# Mutating a nanobody against a Bacillaceae HTH protein

The target was a helix-turn-helix (HTH) domain-containing protein from Bacillaceae, possibly a single domain of a longer chain.

Target sequence: MKTLTERERSILFLLRRGKTYQTGKSIAILMGVSPRTIRNDVKALNRVLRNYGAEIVSKRGMGSLALH

The binder was a 118-residue nanobody, numbered here sequentially along its chain.

Starting sequence: QVQLQESGGGLVQAGGSLRLSCAASGTTSSIALAGWYRQAPGKEREFVATIFANGYTKYADSVKGRFTISRDNAKNTVYLQMNSLKPEDTAVYYCAVLLFNGPGTPYWGQGTQVTVSS

Here is the predicted structure of the unmutated complex.
């Protein structure tokens, strides 16, 4: 998607490829940012993804972010 | 069963270079996201660098332009090239890895000592 930052495209790539859960907390740890930063990135991604009929959702108890 | 082996640390004079390696074994899963962290005596662990499977990288401001993170997917290995080393880079360096088909939490290496003398 041409409007996404490089960080946002990379998070989307990670979530698109993953077959299991990846937690926002774990992504934040490895990126050296706060969990809030990752939540904000996901929110920004969903604003763009909504225009294409897609969405990143969170699964309770698994902490996973998955692309629909 | 998954193990991370860091190597490449040691003693070096200021201005010198070292290359750290972190190899993931005990899995057929590829590295989704990996990074390096360091902890100096009496200090908290700090972020150094991270690399995504698609090649995107991020660095702490203190190492930008001096350190380069890279990966070799065939070897399931991540590297940290450290150039223009300073005494303040002295620390134990840890790698951390998220696997595509792993538990969703990071695996951590045991750490490798880097000591930069003035």
């Amino acid at each position: 998607m041409k409007t996404l930052t490089e960080r946002e495209r990379s998070i989307l790539f990670l979530l698109r490829r993953g077959k299991t859960y990846q937690t926002g907390k774990s992504i934040a740890i490895l990126m050296g940012v706060s969990p809030r930063t990752i939540r904000n990135d996901v929110k920004a991604l969903n604003r763009v993804l909504r225009n294409y009929g897609a969405e990143i959702v969170s699964k309770r108890g698994m902490g996973s972010l998955a692309l629909h | 069963q998954v193990q991370l082996q860091e190597s490449g640390g040691g003693l070096v004079q200021a201005g010198g270079s070292l290359r750290l390696s972190c190899a993931a074994s005990g899995t057929t899963s590829s590295i989704a996201l990996a990074g390096w962290y360091r902890q100096a005596p009496g200090k908290e662990r700090e972020f150094v660098a991270t690399i995504f499977a698609n090649g995107y990288t991020k660095y702490a401001d203190s190492v930008k332009g001096r350190f380069t993170i890279s990966r070799d997917n065939a070897k399931n290995t991540v590297y940290l090239q450290m150039n223009s080393l300073k005494p303040e880079d002295t620390a134990v360096y840890y790698c951390a890895v998220l696997l595509f088909n792993g538990p969703g939490t990071p695996y951590w290496g045991q750490g490798t000592q880097v000591t930069v003398s003035s």

The site was mostly helical, running from the target's Glu6 to Val33, with hydrophobic residues such as Phe13, Leu14, Ile27, Leu30 and Met31 among polar and charged neighbours. All structures and outcomes here are model predictions; none was measured. Each mutant was made from the running best and compared with it.

## Tyr56 to Phe, Lys58 to Arg, Pro103 to Leu

This mutant ranked about level with the starting design, which was retained. In CDR2, Phe56 lay against the target's Glu6, Arg7 and Ser10 as tyrosine had, suggesting that the hydroxyl mattered little. Arg58 preserved lysine's hydrogen bond to the target's Met31 backbone. In CDR3, Pro103 had only grazed the target's Tyr21, and leucine found no lasting partner.

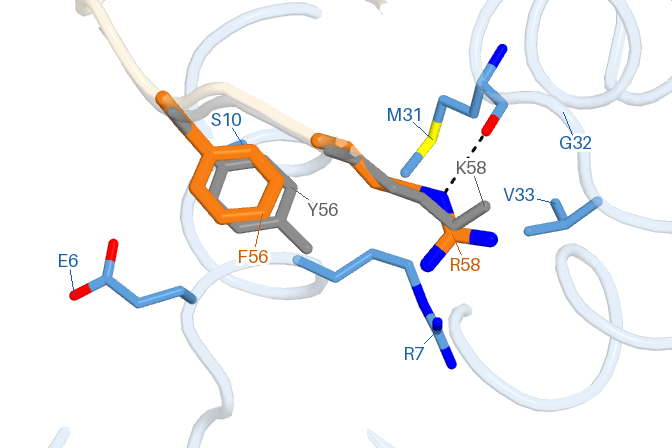
Tyr56 to Phe and Lys58 to Arg near the target's Glu6, Arg7, Ser10 and Met31, with old side chains gray, new ones orange and target residues blue. The close-ups each come from a single predicted structure, whose polar contacts are dashed; the text goes by what most predictions agree on, which may be fewer bonds.

## Ala96 to Met, Phe100 to Asn, Gly102 to Ser

These CDR3 mutations brought a large predicted loss, and the mutant could not be placed reliably. Ala96 had rested against the target's Leu30, Phe100 had covered its Leu14 and Arg17, and the backbones of Phe100 and Gly102 had hydrogen-bonded to its Thr20. Crowding at 96 or loss of the ring at 100 could have been responsible.

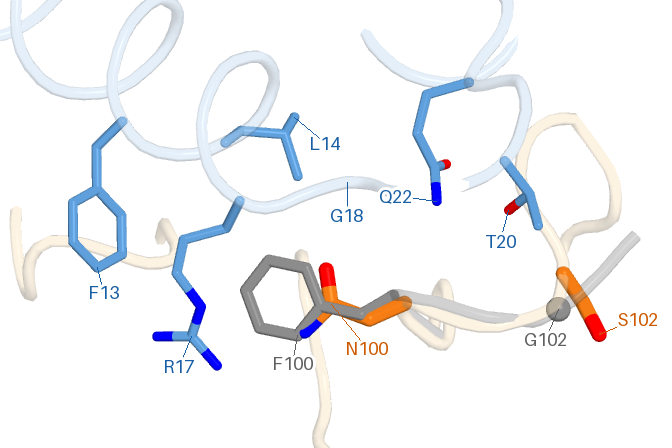
Phe100 to Asn and Gly102 to Ser, overlaid on the earlier pose near the target's Leu14, Arg17 and Thr20.

## Phe52 to Tyr, Thr105 to Ile

The pair ranked worse, with an uncertain binding geometry. Phe52 in CDR2 had sat against the target's Ser10, Ile11 and Met31, while Thr105 in CDR3 had only brushed its Ser26. Burying a hydroxyl in that largely nonpolar patch may have been costly, although the mutations were not separated.

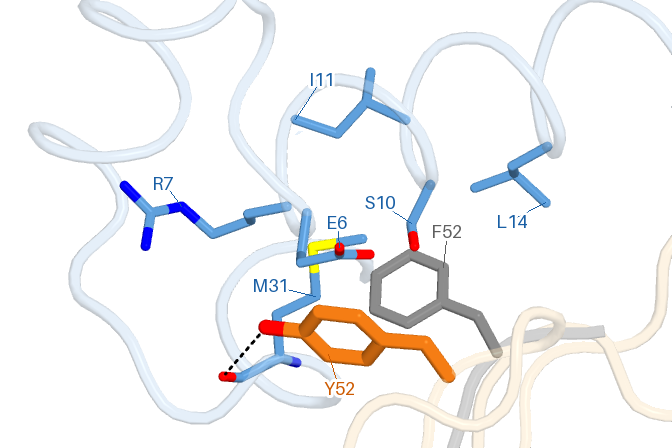
Phe52 to Tyr beside the target's Ser10, Ile11 and Met31.

## Leu33 to Asp, Phe100 to Gln, Gly104 to Leu

Predicted affinity fell steeply, and no dependable pose emerged. Leu33 in CDR1 had met the target's Ile27 and Leu30, poor company for a carboxylate. The mutant also gave up the Phe100 ring and added bulk where the Gly104 backbone had bonded to the target's Ser26. Any of these could have hurt.

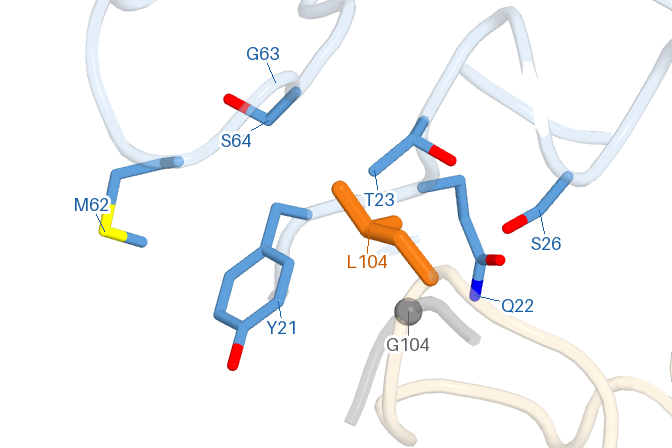
Gly104 to Leu, superposed on the earlier pose near the target's Gln22, Thr23 and Ser26.

## Leu33 to Met, Asn54 to Leu, Lys58 to Arg

This mutant ranked better and became the running best. Met33 kept leucine's contacts with the target's Ile27 and Leu30 and also reached Leu14, as a longer, flexible side chain can. In CDR2, Leu54 gave up asparagine's hydrogen bond to the target's Ser10 but stayed against Phe13, a natural partner for a nonpolar group. Arg58 still bonded to the target's Met31 backbone, though close to the like charge of its Arg7.

Elsewhere, the binder's Phe100 gained contact with Phe13 and a backbone bond to Gln22, while its Tyr56 left Ser10. Better hydrophobic coverage was a plausible explanation, but no single mutation could be credited.

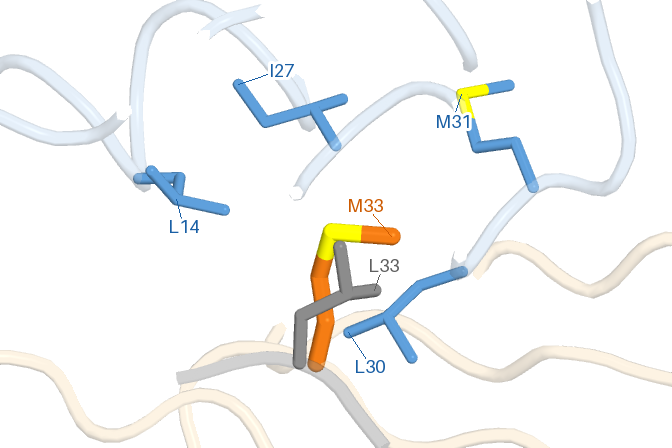
Leu33 to Met among the target's Leu14, Ile27, Leu30 and Met31.

## Thr50 to Glu, Leu99 to Met

The result was a heavy predicted loss, with no trustworthy pose. Thr50 in CDR2 had hydrogen-bonded to the target's Leu30 backbone and touched Met31, a close fit probably unsuited to a longer, charged residue. Leu99 in CDR3 had bonded to the target's Gln22 through its backbone, which methionine could in principle also do.

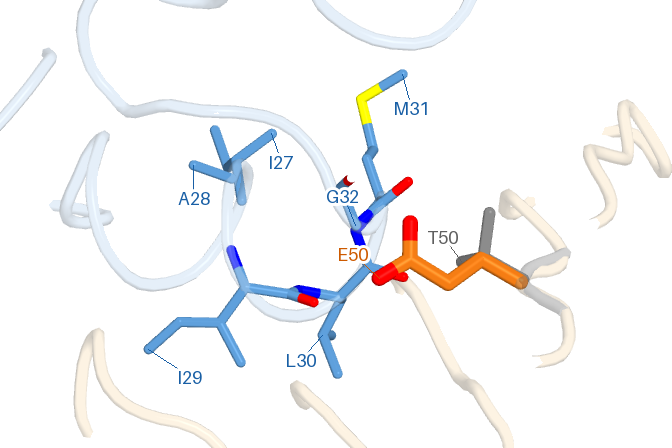
Thr50 to Glu, placed on the earlier pose beside the target's Leu30 and Met31.

## Ala32 to His, Gly55 to Asp, Pro103 to Asn

This combination ranked far worse, and its placement was unresolved. Ala32 in CDR1 had touched the target's Leu14, where histidine may not have fitted. Gly55 in CDR2 had skimmed the target's Glu6, which aspartate might repel. Pro103 had made only glancing contact with the target's Tyr21.

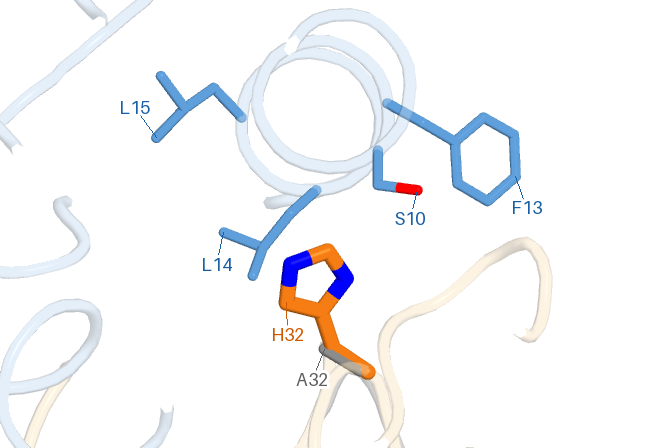
Ala32 to His, overlaid on the earlier pose near the target's Phe13 and Leu14.

## Leu54 to Phe, Leu99 to Phe, Gly104 to Pro

Predicted affinity dropped sharply. Phe54 still met the target's Phe13, and Pro104 kept the backbone bonds to its Thr23 and Ser26 while adding packing against Tyr21 and Thr23. However, the binder's Phe99 and Phe100 no longer bonded to Gln22, its Ala32 left Leu14, and its Ala53 left Phe13. The bulkier, stiffer CDR3 may have seated less well, but the contacts did not fully explain so large a loss.

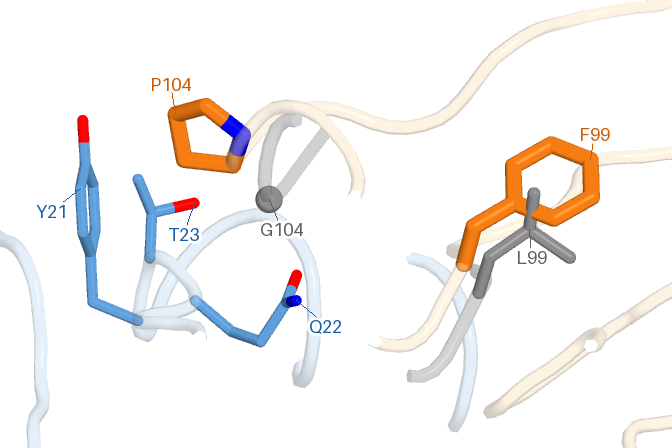
Gly104 to Pro and Leu99 to Phe beside the target's Tyr21, Gln22 and Thr23.

## Leu98 to Ala, Leu99 to Ile, Thr105 to Ser

These CDR3 mutations gave a predicted loss. Leu98 had leaned on the target's Gln22, whereas alanine scarcely reached Gln22 or Leu30. Ile99 kept the backbone bond to Gln22, and Ser105 remained marginal at the target's Ser26. The binder also lost Ala32's contact with Leu14 and Phe100's bond to Gln22. Shortening residue 98 may have left the loop undersupported.

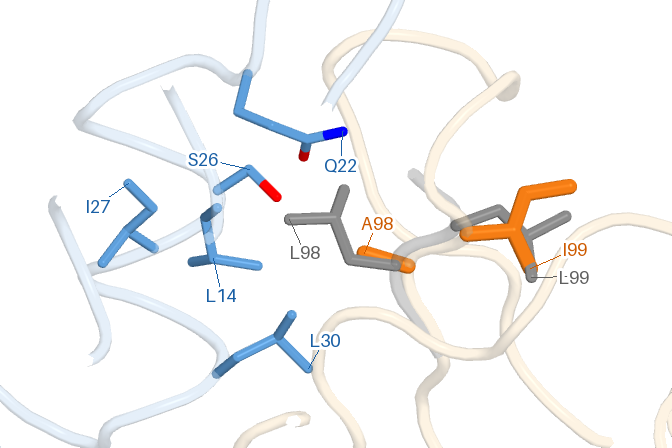
Leu98 to Ala and Leu99 to Ile near the target's Gln22, Ser26 and Leu30.

## Gly35 to Lys, Tyr56 to His, Phe100 to Arg

The mutant ranked much worse and could not be positioned with confidence. Gly35 in CDR1 had made no consistent target contact, but lysine there might have crowded the binder itself. Tyr56 had lain along the target's Glu6 and Arg7, and Phe100 against its Phe13 and Arg17. Arginine at 100 would have put like charges together.

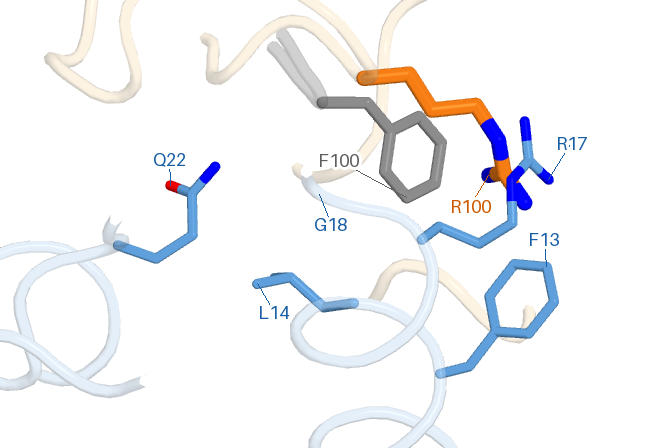
Phe100 to Arg, superposed on the earlier pose by the target's Phe13 and Arg17.

## Tyr56 to Glu, Pro106 to Ser

A large predicted loss followed, again without a reliable pose. Glutamate might have paired with the target's Arg7, but it removed the ring and brought negative charge near the target's Glu6. Serine replaced a rigid CDR3 proline that had fitted against the target's Ser26 and Leu30.

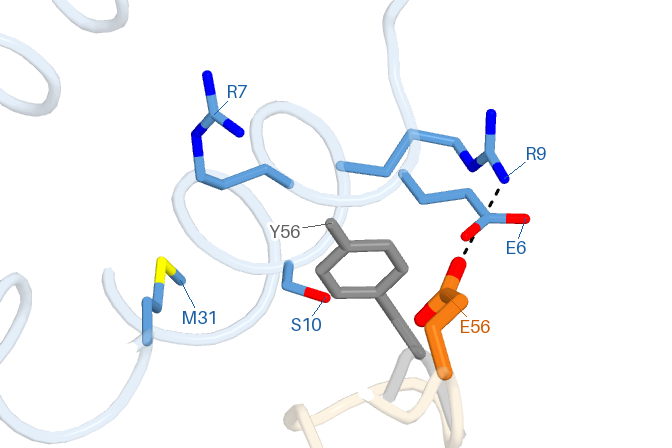
Tyr56 to Glu near the target's Glu6 and Arg7.

## Tyr56 to Gln, Leu98 to Val

Here predicted affinity fell a long way, leaving the pose in doubt. Glutamine offered no flat face to the target's Glu6 and Arg7, and valine had less reach than leucine toward its Gln22. His, Glu and Gln at 56 had now all appeared in losing mutants, suggesting a preference for a six-membered ring, though each came with other mutations.

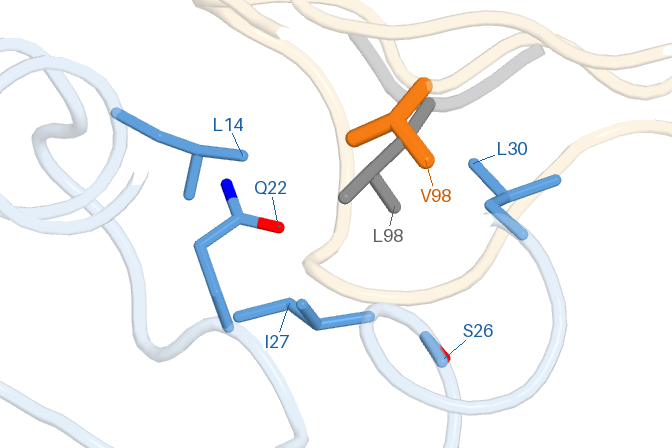
Leu98 to Val, set on the earlier pose near the target's Gln22, Ser26 and Leu30.

## Gly35 to Asp, Phe52 to Tyr

This pair ranked far worse and yielded no convincing complex. In the running best, Phe52 nestled among the target's Ser10, Ile11, Leu14 and Met31. A second loss with tyrosine was consistent with an unwelcome hydroxyl, but a charge at the non-contacting Gly35 could also have disturbed the binder.

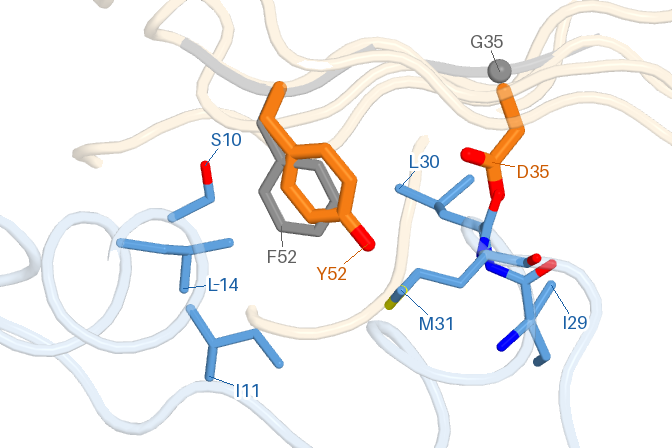
Phe52 to Tyr and Gly35 to Asp, overlaid on the earlier pose near the target's Ile11, Leu14, Leu30 and Met31.

## Gly102 to Asn, Pro103 to Leu

Predicted affinity rose, and this mutant became the running best. Asn102 lost glycine's backbone bond to the target's Thr20 and made no persistent contact. Leu103, replacing a proline that merely grazed the target's Tyr21, lay against Arg17 and Thr23 and formed a backbone bond to Ser26. Unlike proline, leucine has an amide hydrogen to donate.

The binder's Phe52 gained Ile27 and its Leu98 gained Leu30, while the Ala32 contact with Leu14, the Ala53 contact with Phe13 and the Phe100 bond to Gln22 disappeared. Leu103 had found no partner in the first mutant, so its new fit probably depended on Asn102 or the other sequence differences.

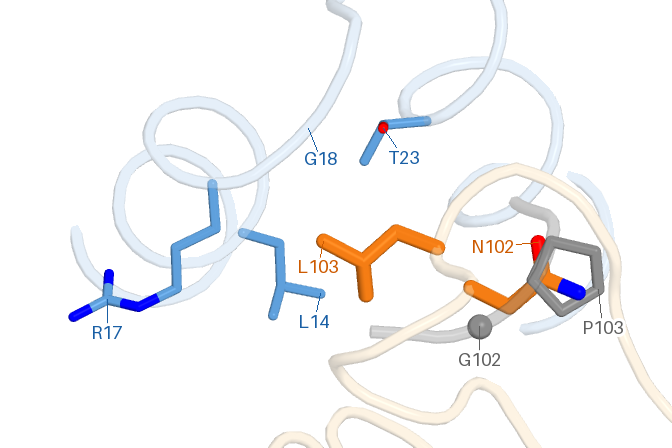
Pro103 to Leu and Gly102 to Asn near the target's Arg17 and Thr23, with the old binder laid onto the new pose.

## Arg58 to Leu, Leu98 to His

The predicted loss was large, and the pose uncertain. Leucine at 58 removed the charge near the target's Arg7, but its side chain could not hydrogen-bond to the target's Met31 backbone. Histidine put a polar ring where Leu98 had fitted against the target's Ser26 and Leu30.

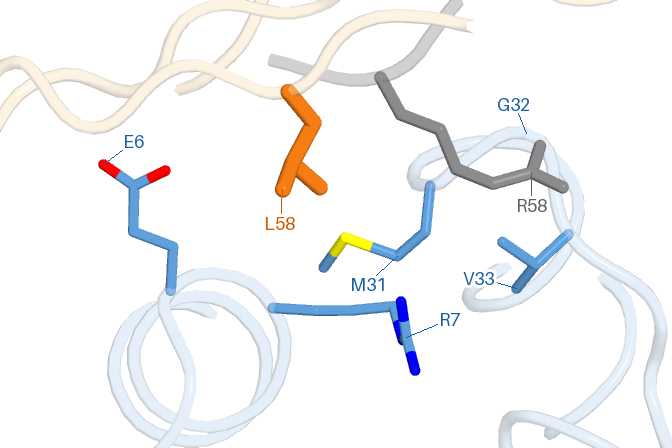
Arg58 to Leu beside the target's Arg7 and Met31.

## Ala96 to Phe, Leu98 to His

This mutant also ranked far worse, with no secure placement. Both original residues had touched the target's Leu30, and two rings may have overfilled that space. His98 was shared with the preceding mutant, making it a suspect without isolating it.

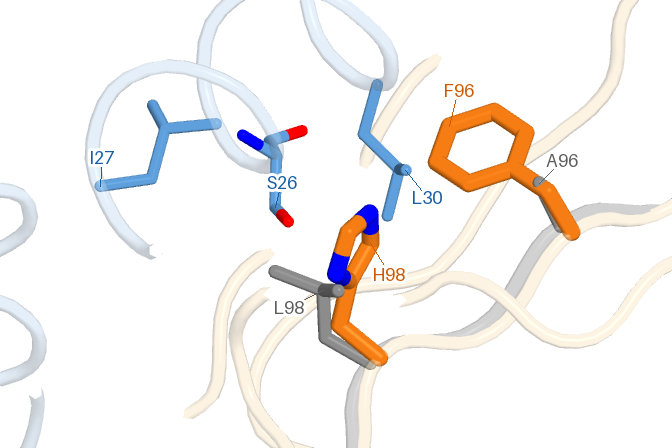
Leu98 to His and Ala96 to Phe, superposed on the earlier pose by the target's Ser26, Ile27 and Leu30.

## The final design

The best design overall carried Leu33 to Met, Asn54 to Leu, Lys58 to Arg, Gly102 to Asn and Pro103 to Leu. It ranked far better than the start, and its interface was predicted with moderate confidence.

Final sequence: QVQLQESGGGLVQAGGSLRLSCAASGTTSSIAMAGWYRQAPGKEREFVATIFALGYTRYADSVKGRFTISRDNAKNTVYLQMNSLKPEDTAVYYCAVLLFNNLGTPYWGQGTQVTVSS

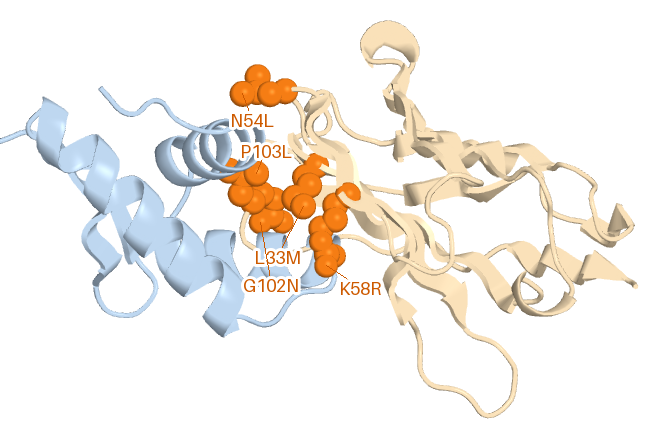
The final complex, with the target pale blue, the binder pale orange and side chains that differ from the start as orange spheres.

## What this target wants from a binder

The predictions favored nonpolar cover for the target's Ile11, Leu14, Ile27, Leu30 and Met31, supplied by the binder's Met33, Phe52, Leu98, small Ala96 and Pro106, and framework Phe47. Around this core, they favored Leu54 and Phe100 against the target's Phe13, Tyr or Phe at 56 along its Glu6 and Arg7, and Leu103, alongside Asn102, against its Arg17 and Thr23.

The favored polar contacts mostly engaged backbone atoms: the binder's Tyr37, Thr50 and Arg58 bonded to the target's main chain from Ile29 to Gly32, and the backbones of Leu103 and Gly104 held its Ser26.

The predictions argued against charged or polar replacements at binder positions 33, 52, 98 and 100, charge at 35 or 50, added bulk at 32, 96 or 104, and shortening Leu98. Because mutations always came in groups, these cautions remain inferences.